# Mutating a minibinder against a sigma-70 region 4 protein

The target is an RNA polymerase sigma-70 region 4 domain-containing protein.

Target sequence: MKDKREENKLEGHEQPTEIELKKEYLREYEKAVRQMERSELKMQEIRLNKICPSVIIDGMPHASNHKDLSGYAALIDQEEKRYMEYRYQRIKKCKEITDRIELLEDEDEKDILMYRYIRLMKWEDICMKIGLSWKQAHRIHTRALANF

Starting binder: DEDEDEDEDELLAEFFGLRFLRRNFPLEPIDEAILEIVNSGEPISIDELLEKVKEAFRKYLAEQQ

This is the structural model for those sequences.
Amino acid sequence: MKDKREENKLEGHEQPTEIELKKEYLREYEKAVRQMERSELKMQEIRLNKICPSVIIDGMPHASNHKDLSGYAALIDQEEKRYMEYRYQRIKKCKEITDRIELLEDEDEKDILMYRYIRLMKWEDICMKIGLSWKQAHRIHTRALANF
Amino acid sequence: DEDEDEDEDELLAEFFGLRFLRRNFPLEPIDEAILEIVNSGEPISIDELLEKVKEAFRKYLAEQQ
């Protein structure tokens, strides 16, 4: 017979509400964008290190057919693949989420979800753009999530 | 030409998405190619994705001429 404490621990970590699940889904685009951005920066780092000291100091990377050049090529190739995977996921999630947003009937609800979850705007900027108070914008957002 | 070289570098950066992250919602040519793959519904390996993206980039460059 399981202890109440064990059930409470598991419940606290694994029982999101329907609204929380919808928000998590809506944020999958932002997540893919951030992963793509991180991978892009890492590619820039790898390319900068290739130009920099180990090659320049030696004049040539360990002369001859050396594995050091193969090591750099493999590192860049792996990160380019990771970048393209995230870029693919970004487009896939953008399409899936926008298609679902377009099923809503209310144009204000569509706009709020698009601004928040696709254009990734802060609430201050959304409020300024649509000419509504913070409270009004969040009320629309709550309705949009209920109808999503 | 300086202007042409800068335009090509910017275009290449946009094609690979280096500057796309600061724009809300525009589709770049590479993203159009990816969207075509997504719309097809076909599972795709990363190697095949990269090959199709390179093809789209070559086509994009040819159209700029």

All structures and binding effects here are predicted by computer, not measured.

## Trial 1: V38D, I46E, V53Y

Q: Can you tell me whether V38D, I46E and V53Y make the starting design bind less or more avidly?

A: Less avidly, by prediction, so they are dropped. Binder Val38 originally rests against target Tyr88 and Lys92, while binder Ile46 and Val53 meet target Met84. The variant cannot be placed reliably; charges in these greasy contacts may be costly.

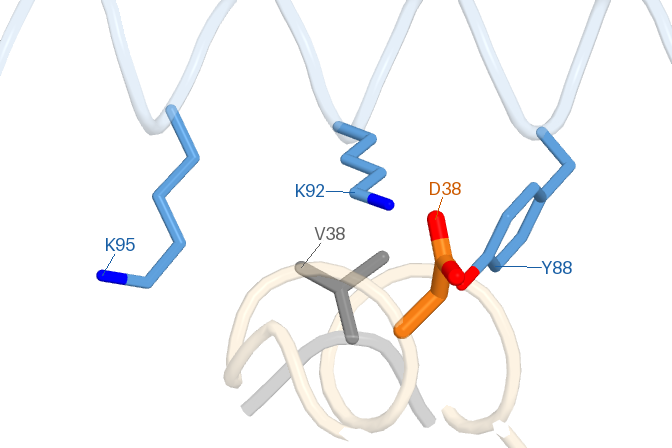
V38D laid onto the earlier pose near target Tyr88, Lys92 and Lys95, with the old side chain gray, the new orange and target residues blue. The close-ups each come from a single predicted structure, whose polar contacts are dashed; the description keeps to bonds found in a majority of the models.

## Trial 2: F16Y, L21Y, I46Q, L50E

Q: F16Y, L21Y, I46Q and L50E improve on the starting design. Agree or disagree?

A: Disagree; predicted binding is about equal, and the starting design stays. In a shifted pose, binder Tyr16 reaches target Met84 as binder positions 46 and 50 leave it, and binder Gln46 hydrogen-bonds to the backbone of target Lys81. Gains and losses may cancel.

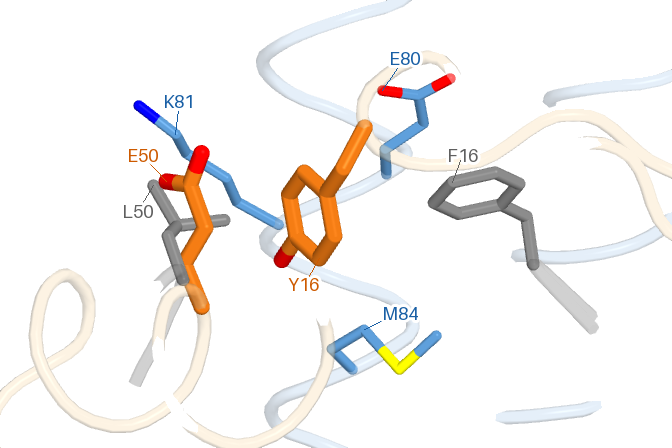
F16Y and L50E near target Glu80, Lys81 and Met84, with the old binder laid onto the new pose.

## Trial 3: G17S, R19E, V53I

Q: How do G17S, R19E and V53I look for binding?

A: Very promising: predicted binding improves greatly, and all are kept. Binder Arg19 has no steady partner, whereas its replacement grazes target Arg47, Tyr72, Ile76 and Glu80. Binder Ser17 makes no lasting contact, and binder Ile53 only brushes target Met84. An acid may suit target Arg47, but such faint contacts hardly explain the gain.

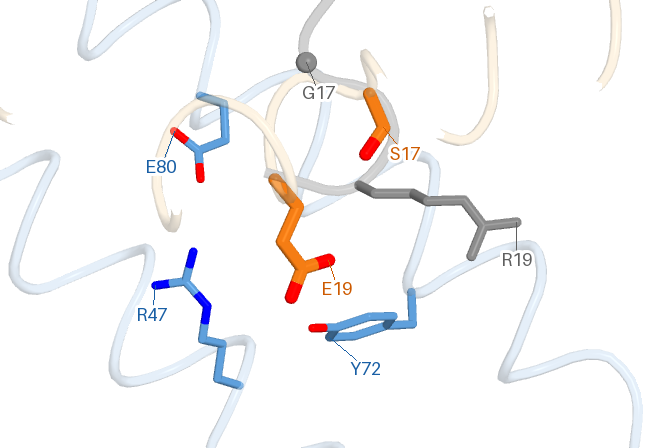
R19E and G17S with target Arg47, Tyr72 and Glu80, the old binder laid onto the new pose.

## Trial 4: L27R, D31R, L49Q

Q: What should we expect from L27R, D31R and L49Q, relative to the best design so far?

A: Severely impaired binding is predicted, so they are discarded. Binder Asp31 normally forms salt bridges with target Arg87 and Arg90; binder Leu27 and Leu49 lie against target Arg87 and Tyr88, respectively. No dependable pose emerges, but the new arginines plausibly repel the target's own.

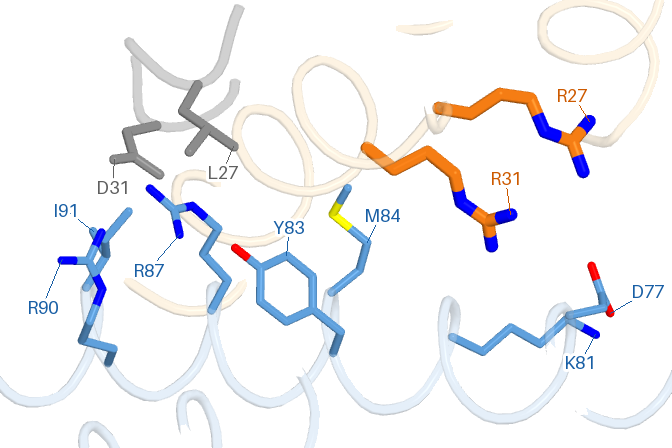
D31R and L27R laid onto the earlier pose near target Arg87, Arg90 and Ile91.

## Trial 5: L18P, L27S, I30L

Q: After L18P, L27S and I30L, does the binder hold the target more or less avidly?

A: More avidly, the model suggests, and all carry forward. Binder Ser27 replaces leucine's packing against target Arg87 with hydrogen bonds, which may better suit that polar side chain. Binder Leu30 meets the same arginine, where isoleucine met target Met84. Binder Pro18 keeps target Glu80 and adds target Arg47 and Ile76.

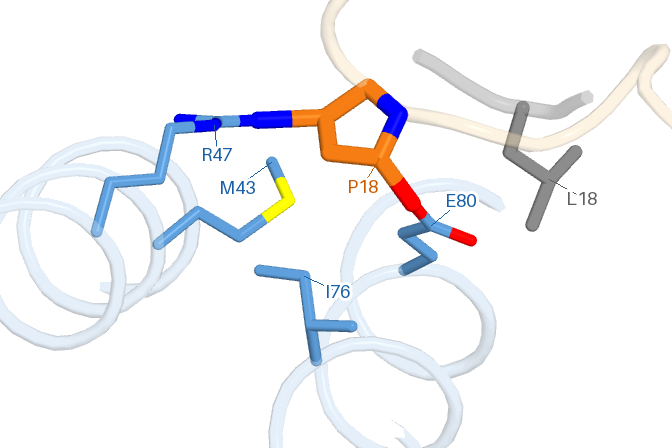
L18P near target Arg47, Ile76 and Glu80, with the old binder laid onto the new pose.

## Trial 6: R23E, E51A

Q: Do R23E and E51A reduce affinity for the target?

A: No, predicted affinity increases, and both are kept. Binder position 23, previously without a steady partner, now brushes target Arg47, while binder position 51 remains unengaged. The unchanged binder Arg22 gains a salt bridge to target Glu80 and packing against target Met43. Reversing the neighboring charge may help this helix settle.

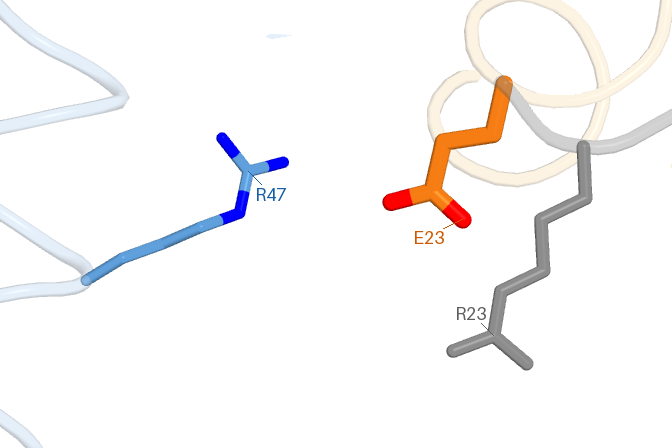
R23E near target Arg47, with the old binder laid onto the new pose.

## Trial 7: E14Y, E36D, P43E, I46L

Q: Would you say the E14Y, E36D, P43E, I46L variant binds less or more avidly than the best design so far?

A: More avidly, as computed, so it takes over. Binder Glu43 trades proline's contact with target Tyr88 for a salt bridge to target Lys92. Binder Arg22 and Glu23 gain bridges to target Glu40 and Arg47, respectively. Charge pairing may explain the gain, since binder Tyr14 and Asp36 lack steady contacts and binder Leu46 touches more lightly than isoleucine.

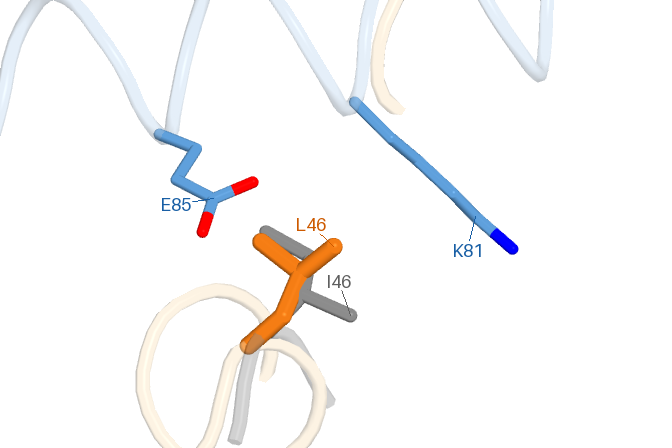
I46L beside target Lys81 and Glu85.

## Trial 8: E19G, L50F

Q: E19G with L50F makes a better binder. Agree or disagree?

A: Disagree; modelled binding is worse, and neither is kept. Binder Gly19 loses glutamate's salt bridge to target Arg47, and glycine may also loosen the helix. Binder Phe50 meets target Lys81 and Met84 as leucine does, though its bulk could contribute.

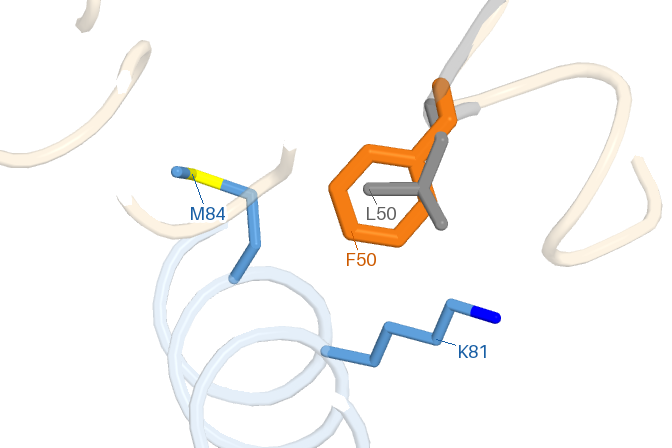
L50F beside target Lys81 and Met84.

## Trial 9: E23L, D31P, L35I

Q: How does binding look with E23L, D31P and L35I?

A: Very poor; predicted binding deteriorates sharply, and they are dropped. The binder loses the acids that pair with target Arg47, Arg87 and Arg90. Proline may also distort the helix holding binder position 35 against target Ile91, although no trustworthy pose is available to check.

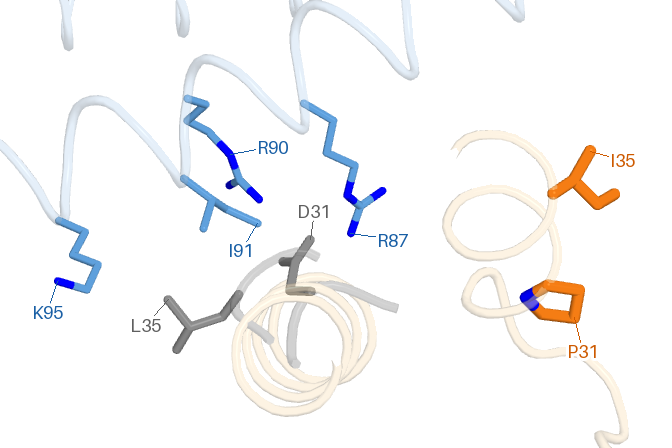
D31P and L35I laid onto the earlier pose near target Arg87, Arg90, Ile91 and Lys95.

## Trial 10: S27F, E42F

Q: What is the expected outcome of S27F and E42F?

A: Binding is expected to be far weaker, so neither stays. Phenylalanine cannot supply the side-chain hydrogen bond from binder Ser27 to target Arg87, while binder Glu42 only skims target Tyr88 beforehand. Lost bonding or crowding is plausible, but the variant's placement is uncertain.

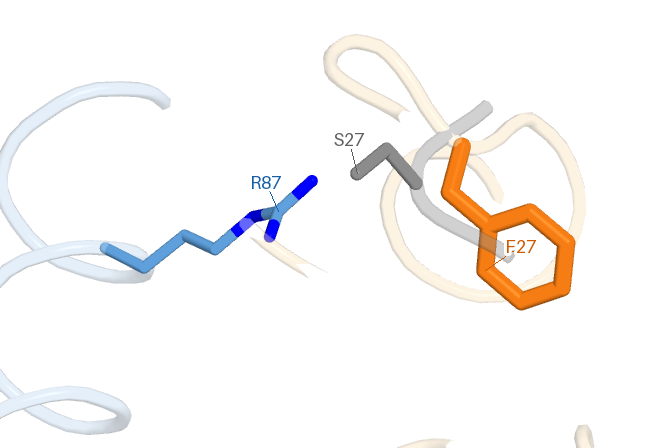
S27F beside target Arg87.

## Trial 11: E19N, R22M, E23S, L50F

Q: After E19N, R22M, E23S and L50F, is binding more or less avid?

A: Much less avid, by prediction, and the set is discarded. Binder Met22 still touches the target but loses arginine's bridges to target Glu40 and Glu80. Binder Asn19 and Ser23 offer target Arg47 only a hydrogen bond and a glancing touch, and binder Phe50 disengages. Losing the charge pairs probably matters.

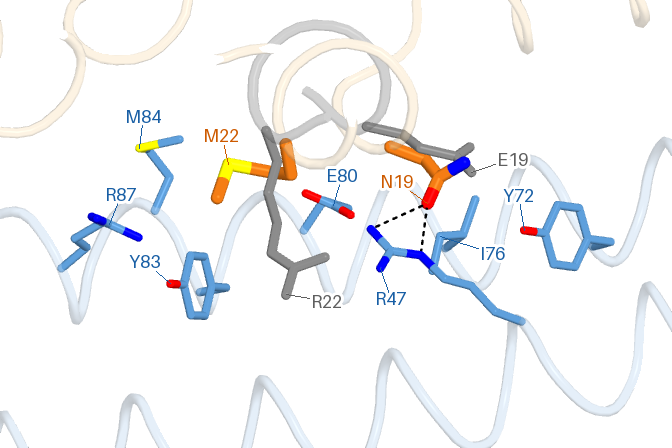
R22M and E19N near target Arg47, Glu80, Tyr83 and Met84.

## Trial 12: L46Y, L49V

Q: Do L46Y and L49V lower affinity?

A: Yes, computed affinity falls steeply, so both are dropped. Binder Tyr46 touches more than leucine does, lying against target Met84, Glu85 and Tyr88, and binder Val49 retains target Tyr88. However, binder Leu50 loses target Lys81 and Met84, so the ring may displace useful packing.

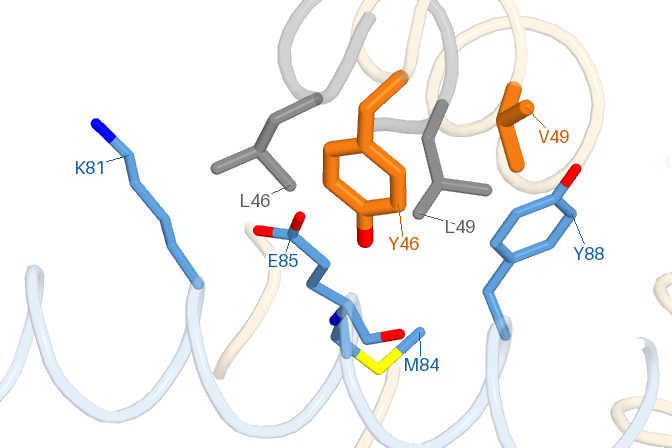
L46Y and L49V near target Lys81, Met84, Glu85 and Tyr88.

## Trial 13: R22A, E23Y, N39D, L46V

Q: May I ask whether R22A, E23Y, N39D and L46V make binding less or more avid?

A: Far less avid in the model; none is kept. The pose shifts, and binder Ala22 and Tyr23 forfeit the bridges to target Glu40, Glu80 and Arg47. Binder Asp39 gains a bridge to target Lys95, and binder Val46 rests against target Lys81 and Glu85, apparently without compensating.

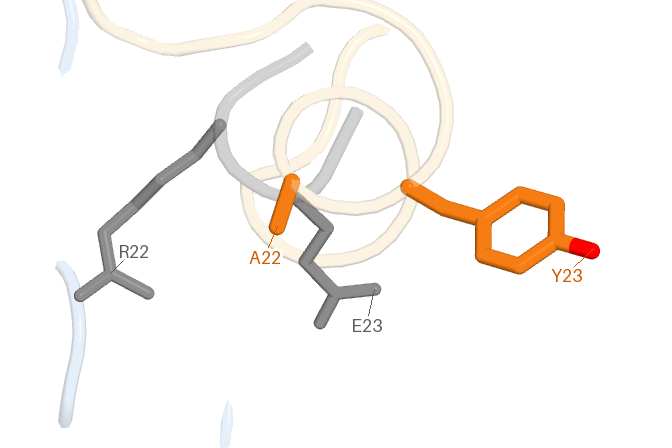
R22A and E23Y, with the old binder laid onto the new pose and no target residue close enough to draw.

## Trial 14: D31Y, I37Y

Q: The D31Y, I37Y variant beats the best design so far. Agree or disagree?

A: Disagree; it is predicted to bind far worse and is set aside. Binder Ile37 only grazes target Tyr88, so suspicion falls on losing binder Asp31 and its bridges to target Arg87 and Arg90. Without a reliable pose, though, crowding by either tyrosine remains possible.

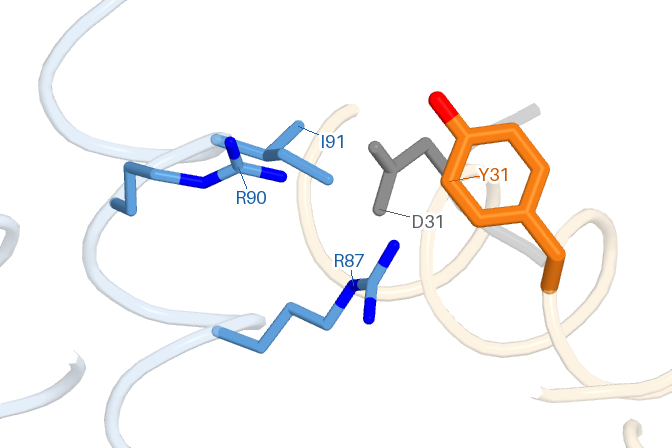
D31Y laid onto the earlier pose near target Arg87, Arg90 and Ile91.

## Trial 15: L30F, L46H, L50A

Q: How do L30F, L46H and L50A look?

A: Very poor; modelled binding drops greatly, and the leucines stay. Binder Leu30 and Leu50 both meet target Met84, while binder Leu46 skims target Lys81 and Glu85. Resizing these side chains may spoil the fit, but no convincing pose shows how.

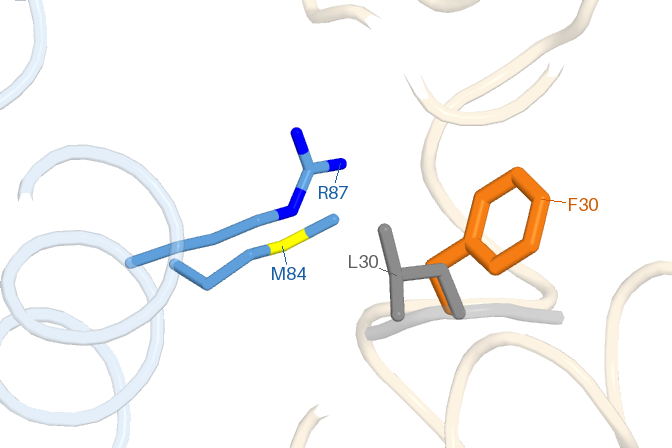
L30F beside target Met84 and Arg87.

## Trial 16: P18L, E19H, I44V

Q: What do you expect from P18L, E19H and I44V?

A: Predicted binding is comparable, so the best design so far stands. Binder Leu18 and Val44 preserve their predecessors' contacts. Binder His19 hydrogen-bonds to target Arg47 and Glu80, perhaps making up for glutamate's lost salt bridge.

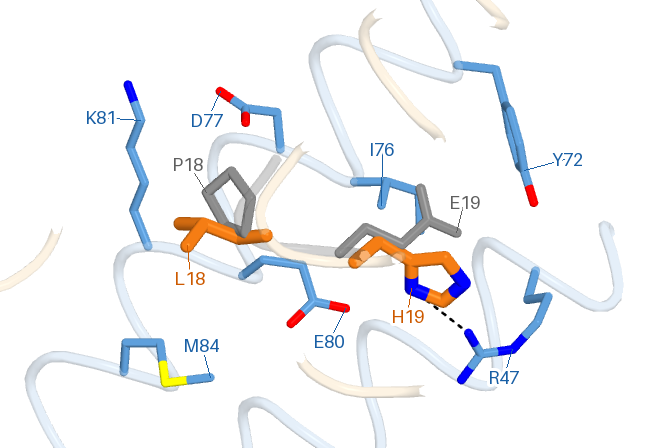
E19H and P18L near target Arg47, Ile76, Glu80 and Lys81.

## What this target wants from a binder

The overall best comes from trial 7 and also carries the mutations of trials 3, 5 and 6. It is predicted to bind far better than the start.

Final binder: DEDEDEDEDELLAYFFSPEFLRENFPSEPLDEAILDIVNSGEEISLDELLAKIKEAFRKYLAEQQ

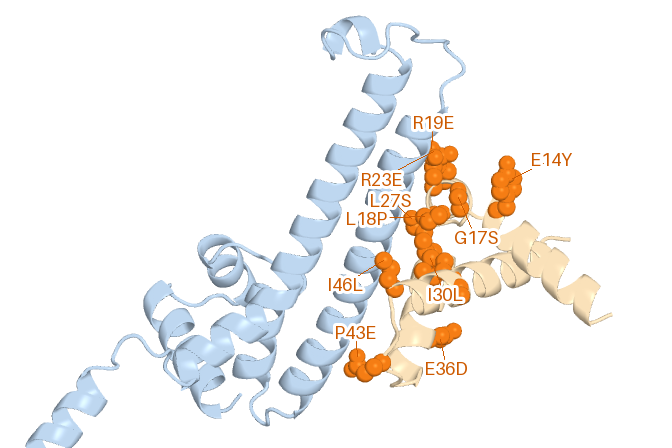
The final complex, with the target pale blue, the binder pale orange and side chains that differ from the start as orange spheres.

The predictions favor complementary charges: binder Asp31 facing target Arg87 and Arg90, binder Arg22 facing target Glu40 and Glu80, binder Glu19 and Glu23 facing target Arg47, and binder Glu43 facing target Lys92. Histidine appears tolerable at binder position 19, and a small hydrogen-bonding side chain suits binder position 27.

They also favor aliphatic packing, with binder Leu30, Ile34, Leu35, Val38, Ile44, Leu49 and Leu50 covering the target's Met84, Tyr88 and Ile91 stripe.

They disfavor variants that replace binder Arg22 or Asp31, or put aromatic rings at binder positions 27, 30, 46 or 50. Because every trial combines mutations, each single-position preference remains an inference.